An arginine sits beside a run of leucines at the binding site on this target, a DUF2290 domain-containing protein from Burkholderiaceae. A neighboring helix adds a methionine, a threonine and a phenylalanine, flanked by glutamates. All structures here are computed, so every effect on binding is a prediction rather than a measurement.

Target sequence: MNEKAFTLSLRDAHDFFSQLGLAQPLAGPTSLPVRKEFNRVALDTERPYTDVFFTGLKLGQYNFALKDFSYFQFSYTSAEDVRYAFYPSPFTTNALDLIAQLQQRLGTDEAADVEMMMTFAESQPVNYRRPVVRYEYNVEQYDAGVHPVSHFHIGTYGDDRWVLQPRLTPLAFSLVIAKLYFRPHWEAVTEGEGETRTNEFDRLLEKERGACEPTPEDKFAHETKAFYMA

Starting 82-residue minibinder: VSPADVAEAQKLEGQLQVVDAKIKKVMAQIKDAAENGPGGEDGPEVKALREELKPLLREFARLYNPYKVVEDRIAEQIKALQ

Modelled complex:
Amino acid sequence: MNEKAFTLSLRDAHDFFSQLGLAQPLAGPTSLPVRKEFNRVALDTERPYTDVFFTGLKLGQYNFALKDFSYFQFSYTSAEDVRYAFYPSPFTTNALDLIAQLQQRLGTDEAADVEMMMTFAESQPVNYRRPVVRYEYNVEQYDAGVHPVSHFHIGTYGDDRWVLQPRLTPLAFSLVIAKLYFRPHWEAVTEGEGETRTNEFDRLLEKERGACEPTPEDKFAHETKAFYMA
Amino acid sequence: VSPADVAEAQKLEGQLQVVDAKIKKVMAQIKDAAENGPGGEDGPEVKALREELKPLLREFARLYNPYKVVEDRIAEQIKALQ
């Protein structure tokens, strides 16, 4: 996948969430630059998730956010080095409603809103059901049995690698997130029942999965000895 | 439209306005402390002000939830007149 195809796939990912009425405007239409201030917080295992999440919001460290303040990151260094992430909102549905009403009543700007949201997250129950999901594809860092080329990290720690065979596009990653974390919207397009049940988003995911290039055989042969996601 | 529901909504709106003003004041203080105080956004002044903000946000939630219930009931009563 070259940088042009990456950028189109990133745009398609935003368009998908926009058609669901979930997306905020596309803030980062191209590869997201690495920011050391964000990485310092994100890699600190002593920090609560809310510190990482709100640091990303404050810095604008995302290509696009959703209306629940979740956000996506997509970074392209080369055809052999891409990184994606989804940072889920820590807010419950009730908390999001309260925030929206408070913002409307106060007329606050976005910077003041982030401080309010941070404090609100500390004063209310936090949603822990949706861990951060990060994806990495990196050929040069491959180390058989230790550092797979294509993998997920689930949660805030960087040492757990869930092995994946294909190289994901931005759209493929985003459809996986939509199916996992936005189930009601995904199921809303289901038609029929029982054996005739169809879902157009399942078809879209299947098509996009088929467009994902496989990891080179010489960079995956060792990983086939154990559990991996196809 | 129920006069009791209208009166309750007006009472809660008045209480919400008091809490809104306090929240707005503390948020302005946080913005100033973040820009001008020692340690900026991570400084002790911002941390102290966020602790002051927490009970105000809880009070807002305590008032807004029943306010929403009453407002939704009034809205349904108005819709029923059409």

That arginine is target Arg105, and the binder meets it and its neighbors with two helices. Edited residues are always the binder's, and residues numbered above 82 are always the target's. Each design is made from the baseline, the best design so far, and compared with it.

The first design has aspartate in place of Glu41, a loop residue paired with target Lys58 but close to acidic Glu115, and phenylalanine in place of Leu57, which rests on Thr119 and Phe120 from the second helix. Due to these edits, the predicted interaction is reinforced, and both enter the baseline. Asp41 has no lasting contact, while Phe57 keeps its partners and adds Leu102. The ring probably fills the space between the target helices better, though reduced repulsion at the loop may contribute.

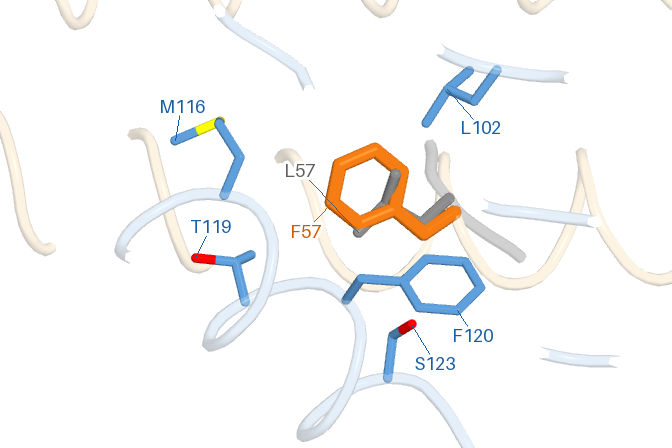
Phenylalanine (new, orange) in place of Leu57 (old, gray), with target Leu102, Met116, Thr119 and Phe120 in blue. Each close-up shows one of several predicted models, with close polar atoms joined by dashes; the description keeps to bonds found in a majority of the models.

Next come asparagine in place of Leu16, which lies against Arg105; aspartate in place of Met27, against Glu110 and Met116; and histidine in place of Lys54, which touches Ser123 and pairs with Glu122. Once these edits are made, the binder is expected to bind far more loosely. It shifts, Asn16 leaves the target, Asp27 only grazes Leu106, and His54 hydrogen-bonds to Glu115. Lost nonpolar packing and lost salt bridges are both plausible causes.

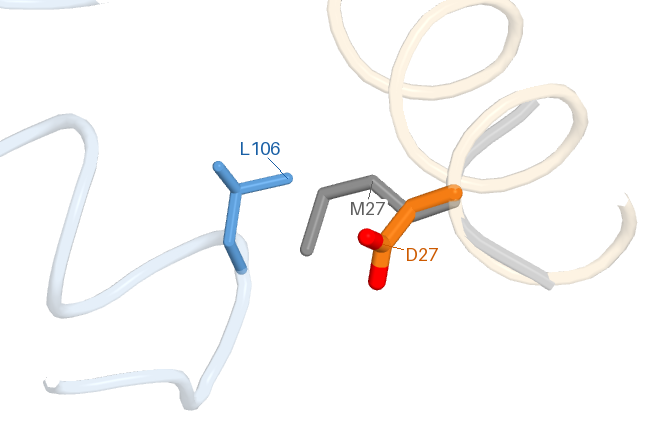
Aspartate in place of Met27 near target Leu106, with the old binder superposed on the new pose.

Aspartate in place of Leu16 and lysine in place of Asp20 change two first-helix partners of Arg105, the latter a salt bridge. This pair of edits greatly weakens predicted binding. No reliable bound arrangement emerges. Lysine likely repels the arginine, while aspartate offers its hydrocarbon stem little cover.

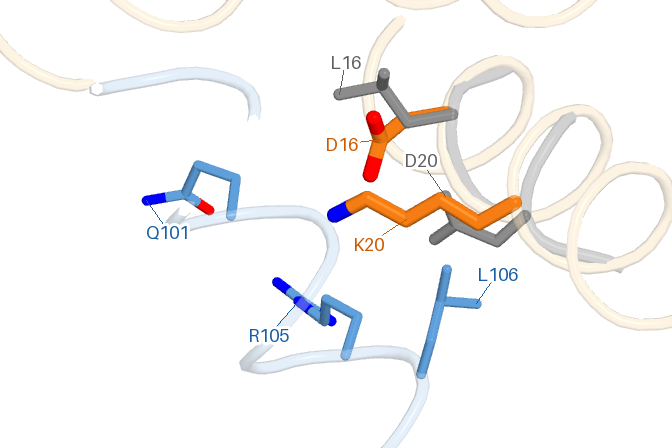
Lysine in place of Asp20 and aspartate in place of Leu16, with target Gln101, Arg105 and Leu106.

Another design has glutamate in place of Gln17, which brushes Arg105; glutamate in place of Ala61, which sits on Leu98; and leucine in place of Glu71, outside the interface. The variant shows essentially unchanged binding in the model, so the baseline stands. Glu61 keeps Leu98 and hydrogen-bonds to Asn94 and Gln124, while binder Arg58 leaves Ser123. The new bonds may do little more than replace bonds to water.

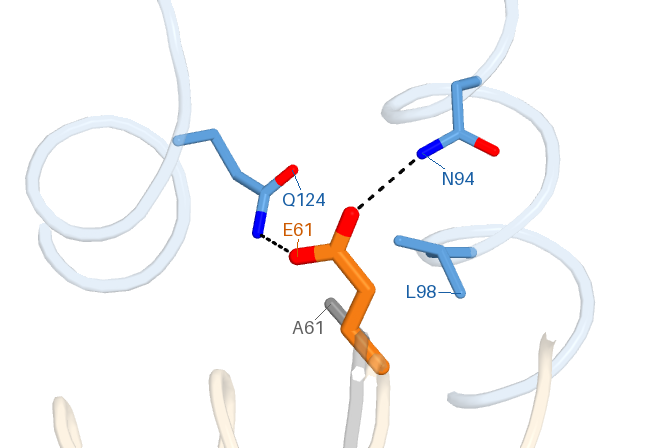
Glutamate in place of Ala61, with target Asn94, Leu98 and Gln124.

Leucine in place of Glu13 and glutamine in place of Arg50 change the salt-bridge partners of Arg105 and Glu115, respectively. With them comes glutamate in place of Leu53, which covers Met116 and Thr119. Due to these edits, the computed interaction is severely undermined. The binder has no dependable placement. A charge on a largely nonpolar surface is a likely burden, but its cost cannot be separated from the other changes.

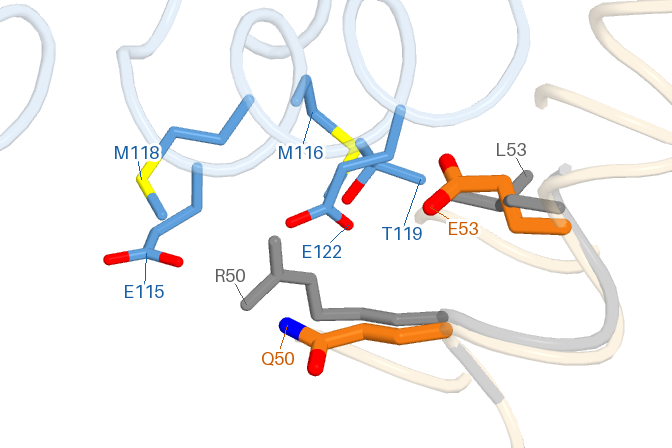
Glutamine in place of Arg50 and glutamate in place of Leu53, overlaid on the earlier pose beside target Glu115, Met116 and Thr119.

Leucine returns in place of Phe57, which contacts Leu102, Thr119 and Phe120, alongside glutamate in place of Ala61, on Leu98, and arginine in place of Asn65, which skims Asn94 and Leu98. With these installed, the binder is predicted to bind more loosely. It docks differently, with Leu57 against Leu102, Leu106, Met116 and Phe120, Glu61 near the like-charged Glu115, and Arg65 free. This suggests that the ring helps fix the binder's position.

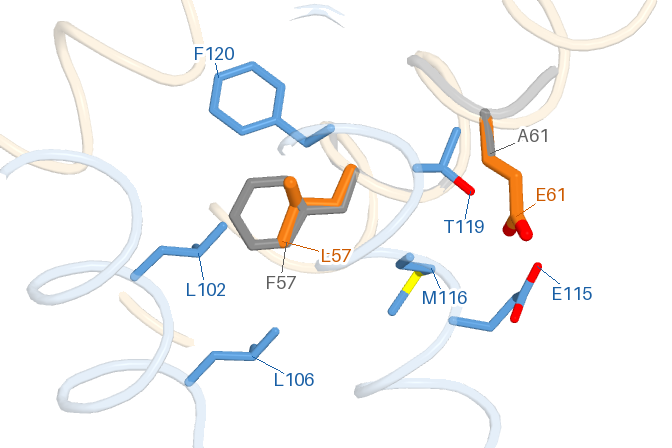
Leucine in place of Phe57 and glutamate in place of Ala61 near target Leu102, Glu115, Met116 and Phe120, with the old binder superposed on the new pose.

Glutamate in place of Gln17, at the fringe of Arg105, and glutamate in place of Ala61, on Leu98, now appear as a pair. Adding these acids leaves modeled binding about as it is. Glu17 still only brushes the arginine. Glu61 bonds to Gln124, perhaps offset by binder Arg58 again leaving Ser123.

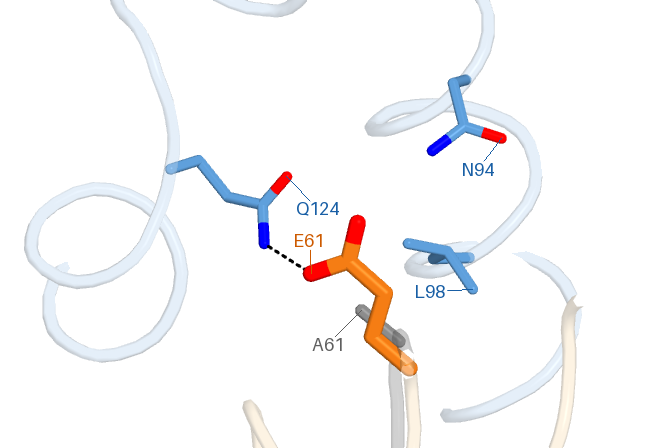
Glutamate in place of Ala61, beside target Asn94, Leu98 and Gln124.

Glutamate in place of Ala61, on Leu98, is then combined with lysine in place of Arg73, which has no regular target partner. This variant shows roughly unchanged predicted binding. Glu61 rests on Leu98 without hydrogen bonds, and packing gains along the first helix bring no net benefit. Position 61 seems to accept either residue.

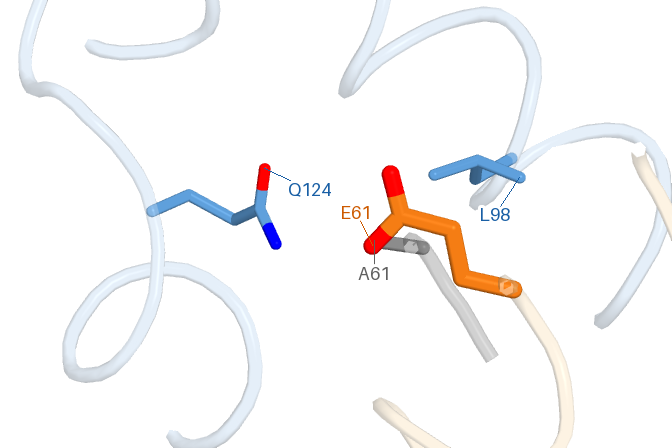
Glutamate in place of Ala61, with target Leu98 and Gln124.

The next design has glutamate in place of Met27, which touches Glu110 and Met116, and tyrosine in place of Phe60, which nestles among Leu98, Gln101, Leu102 and Arg105. Due to the two edits, the predicted interaction is badly undermined. The model cannot place the binder with confidence. Both edits add polarity where nonpolar side chains were packed, and either could be responsible.

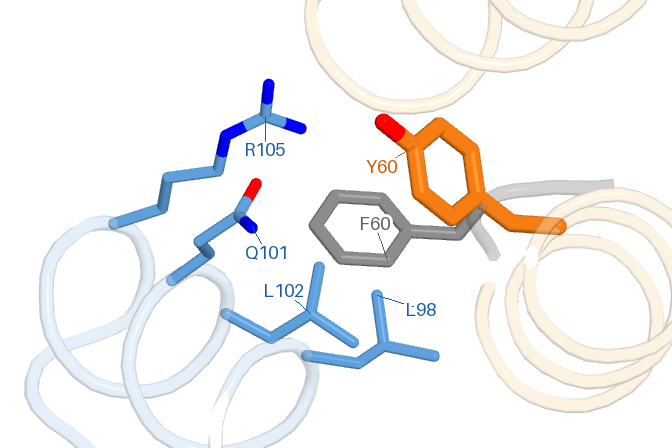
Tyrosine in place of Phe60, with target Leu98, Gln101, Leu102 and Arg105.

Three lysines change together: histidine in place of Lys31, clear of the target; isoleucine in place of Lys54, against Glu122 and Ser123; and arginine in place of Lys68, just reaching Asp97. Once they are replaced, the binder is expected to hold the target much more loosely. No convincing complex forms. The likeliest cause is losing the salt bridge from Lys54 to Glu122, since the other two lysines hardly engage the target.

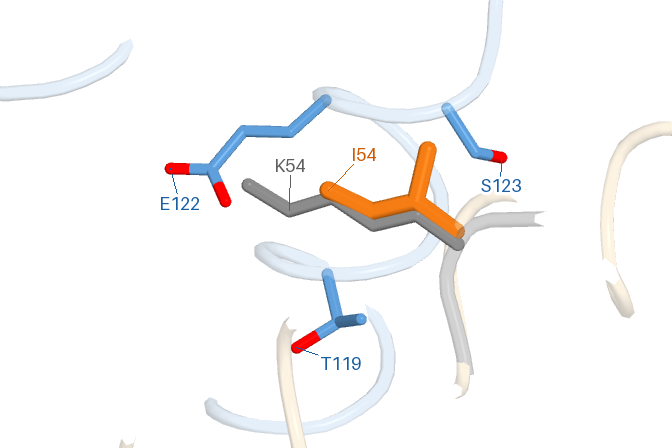
Isoleucine in place of Lys54, overlaid on the earlier pose with target Thr119, Glu122 and Ser123.

Lysine in place of Arg58, which lies on Ser123, accompanies tyrosine in place of Phe60, among Leu98, Gln101, Leu102 and Arg105. These second-helix edits sharply weaken computed binding. Lys58 retains Ser123, though Lys54 loses it, and Tyr60 gives up Gln101 while bonding to the backbone of Leu102. Burying the hydroxyl may cost more than that bond repays, which would fit both tyrosine designs.

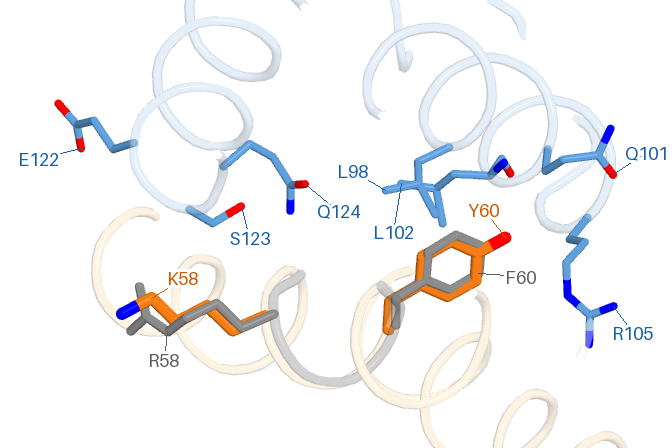
Tyrosine in place of Phe60 and lysine in place of Arg58, with target Leu98, Leu102, Arg105 and Ser123.

Lysine in place of Ala34 and lysine in place of Pro55, neither a steady contact, join glutamate in place of Ala61, on Leu98. The variant shows better predicted binding, and all three edits enter the baseline. Lys34 forms a salt bridge with Glu115, Glu61 bonds to Gln124, and Lys55 stays off the target. As Glu61 brings no gain in earlier designs, the benefit may come from the new charge pair or from ridding the second helix of a proline.

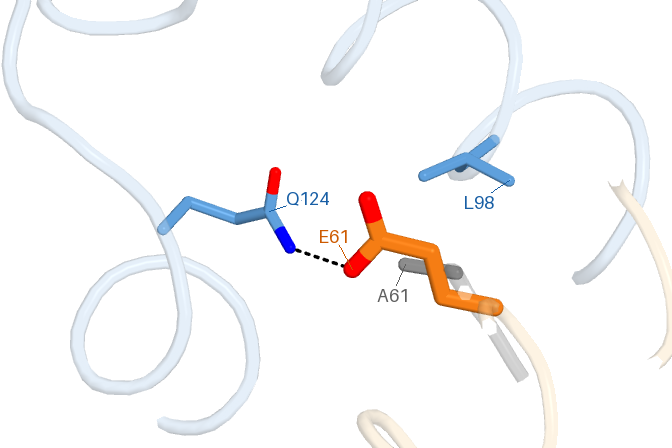
Glutamate in place of Ala61, next to target Leu98 and Gln124.

Glutamate in place of Gln17, which skims Arg105, comes with alanine in place of Lys34, the partner of Glu115. With these edits, the modeled interaction is largely undisturbed, and the baseline keeps Lys34. Glu17 gains nothing and Ala34 loses the salt bridge. That bridge therefore looks dispensable, which points indirectly to proline removal as the source of the preceding gain.

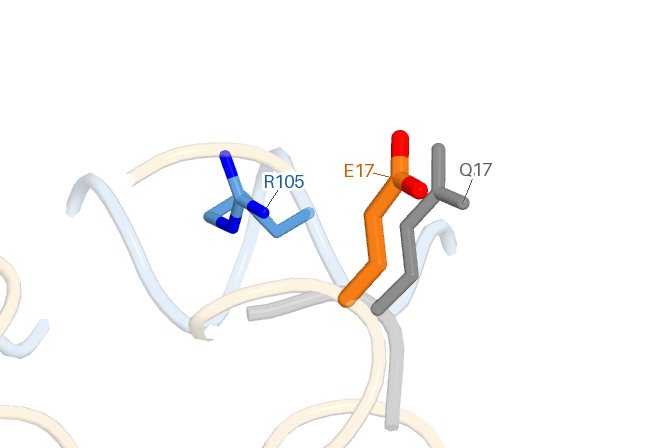
Glutamate in place of Gln17, with target Arg105.

Aspartate in place of Phe57 changes the ring now lying against Leu102, Met116, Thr119 and Phe120, and phenylalanine in place of Tyr64 changes the one against Leu98 and Gln101. Once both are made, the binder is predicted to bind far more loosely. Its position becomes uncertain. A short, charged side chain in the hydrophobic center is the probable cause, though the missing hydroxyl may also matter.

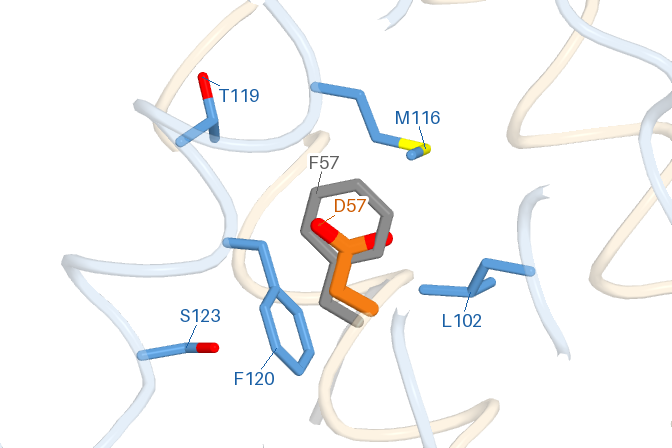
Aspartate in place of Phe57, overlaid on the earlier pose with target Leu102, Met116, Thr119 and Phe120.

Tryptophan in place of Asp20 and arginine in place of Lys54 alter the residues salt-bridged to Arg105 and Glu122, respectively. This combination greatly weakens predicted binding. Trp20 lies against Arg105 without pairing its charge, while Arg54 keeps its bridge and binder Lys68 gains one to Asp97. Losing the acid at position 20 is thus the more evident explanation.

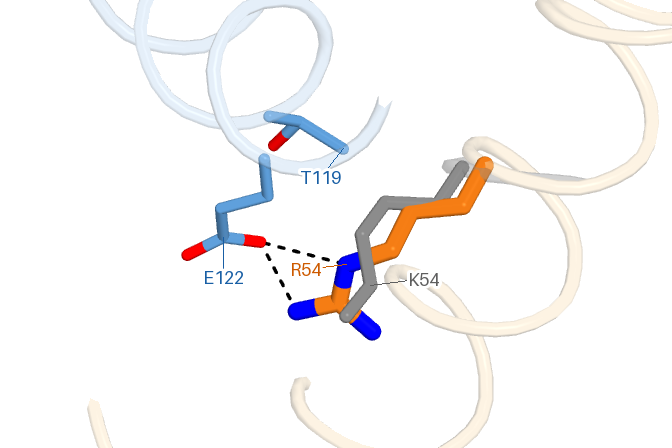
Arginine in place of Lys54, with target Thr119 and Glu122.

Another design has glutamate in place of Lys24, which leans on Leu106; lysine in place of Glu61, which contacts Leu98 and Gln124; and glutamine in place of Asn65, which grazes Leu98. It shows much poorer binding in the model. Lys61 preserves both contacts and Gln65 has none, but Glu24 scarcely reaches Leu106 and binder Ile23 loses it. Uncovering that leucine may contribute, although the contacts only partly explain so large a drop.

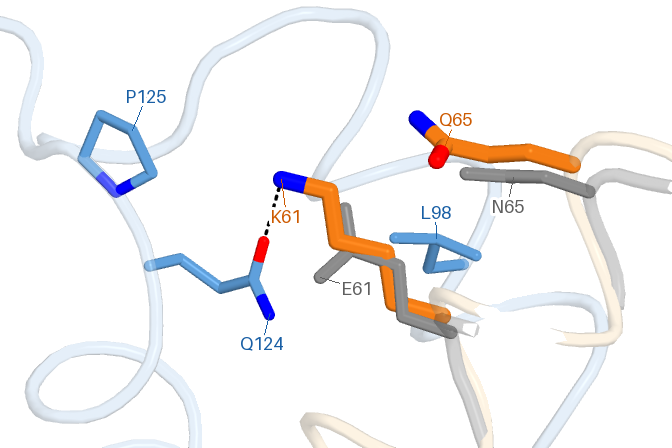
Lysine in place of Glu61 and glutamine in place of Asn65, with target Leu98, Gln124 and Pro125.

Glutamine in place of Arg50, salt-bridged to Glu115, is paired with leucine in place of Glu71, which has no target partner. Due to these edits, the predicted interaction is reinforced, and both join the baseline. Gln50 only brushes Thr119 and Leu71 stays off the target, so the contacts do not explain the gain. The result does suggest that Gln50 is not the main liability in the earlier design with Leu13 and Glu53.

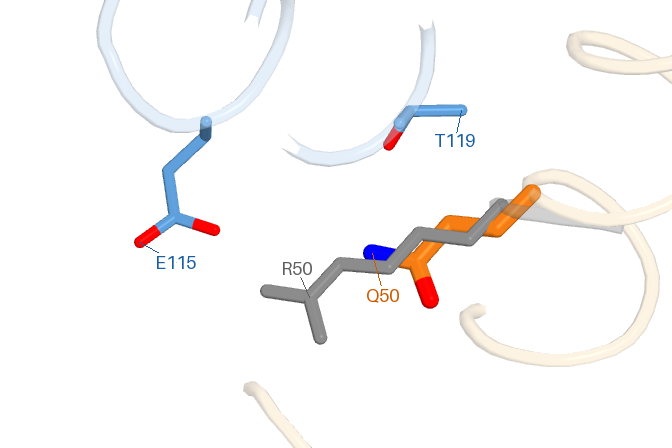
Glutamine in place of Arg50, with target Glu115 and Thr119.

Asparagine in place of Lys54, the partner of Glu122, comes with serine in place of Phe60, on Leu98, Leu102 and Arg105, and lysine in place of Glu61, which touches Asn94, Leu98 and Gln124. Once so edited, the binder is expected to bind much more loosely. No trustworthy arrangement is found, plausibly because a central ring and a salt bridge disappear together.

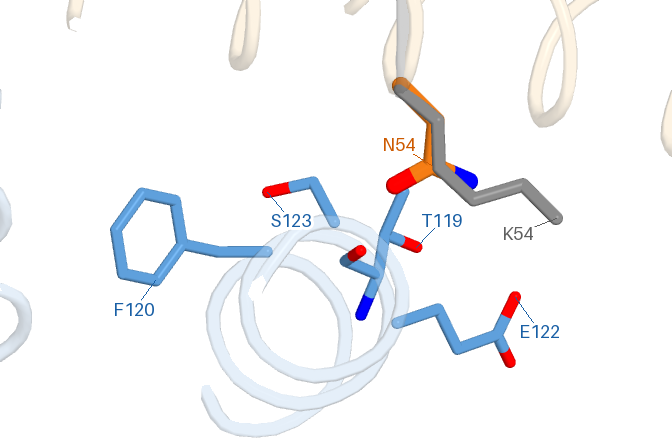
Asparagine in place of Lys54, overlaid on the earlier pose with target Thr119, Phe120, Glu122 and Ser123.

The best design overall differs from the start by carrying Lys34, Asp41, Gln50, Lys55, Phe57, Glu61 and Leu71. It is predicted to bind far better, with a confidently modeled interface.

Final sequence: VSPADVAEAQKLEGQLQVVDAKIKKVMAQIKDAKENGPGGDDGPEVKALQEELKKLFREFERLYNPYKVVLDRIAEQIKALQ

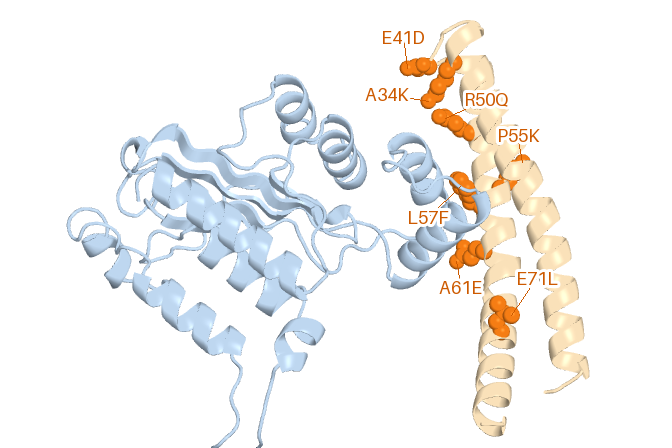
The whole final complex, with the target pale blue, the binder pale orange and the side chains that differ from the start as orange spheres.

The predictions favor a binder with an aromatic center: Phe57 against target Leu102, Met116, Thr119 and Phe120, and Phe60 against target Leu98, Leu102 and Arg105. Around it, binder Met27, Leu53 and Tyr64 supply largely nonpolar packing, and Ile23 and Lys24 cover target Leu106. At the edges they favor complementary charge, with binder Glu13 and Asp20 pairing with target Arg105, Leu16 lying along it, and Lys54 pairing with target Glu122. Salt bridges to target Glu115 appear optional, position 61 takes alanine or glutamate, and removing the proline at 55 may help.

The predictions disfavor designs with acids at binder positions 16, 24, 27, 53 or 57, tyrosine or serine at 60, or replacements for Asp20 or Lys54. Because every design combines edits, each of these preferences for a single position remains an inference.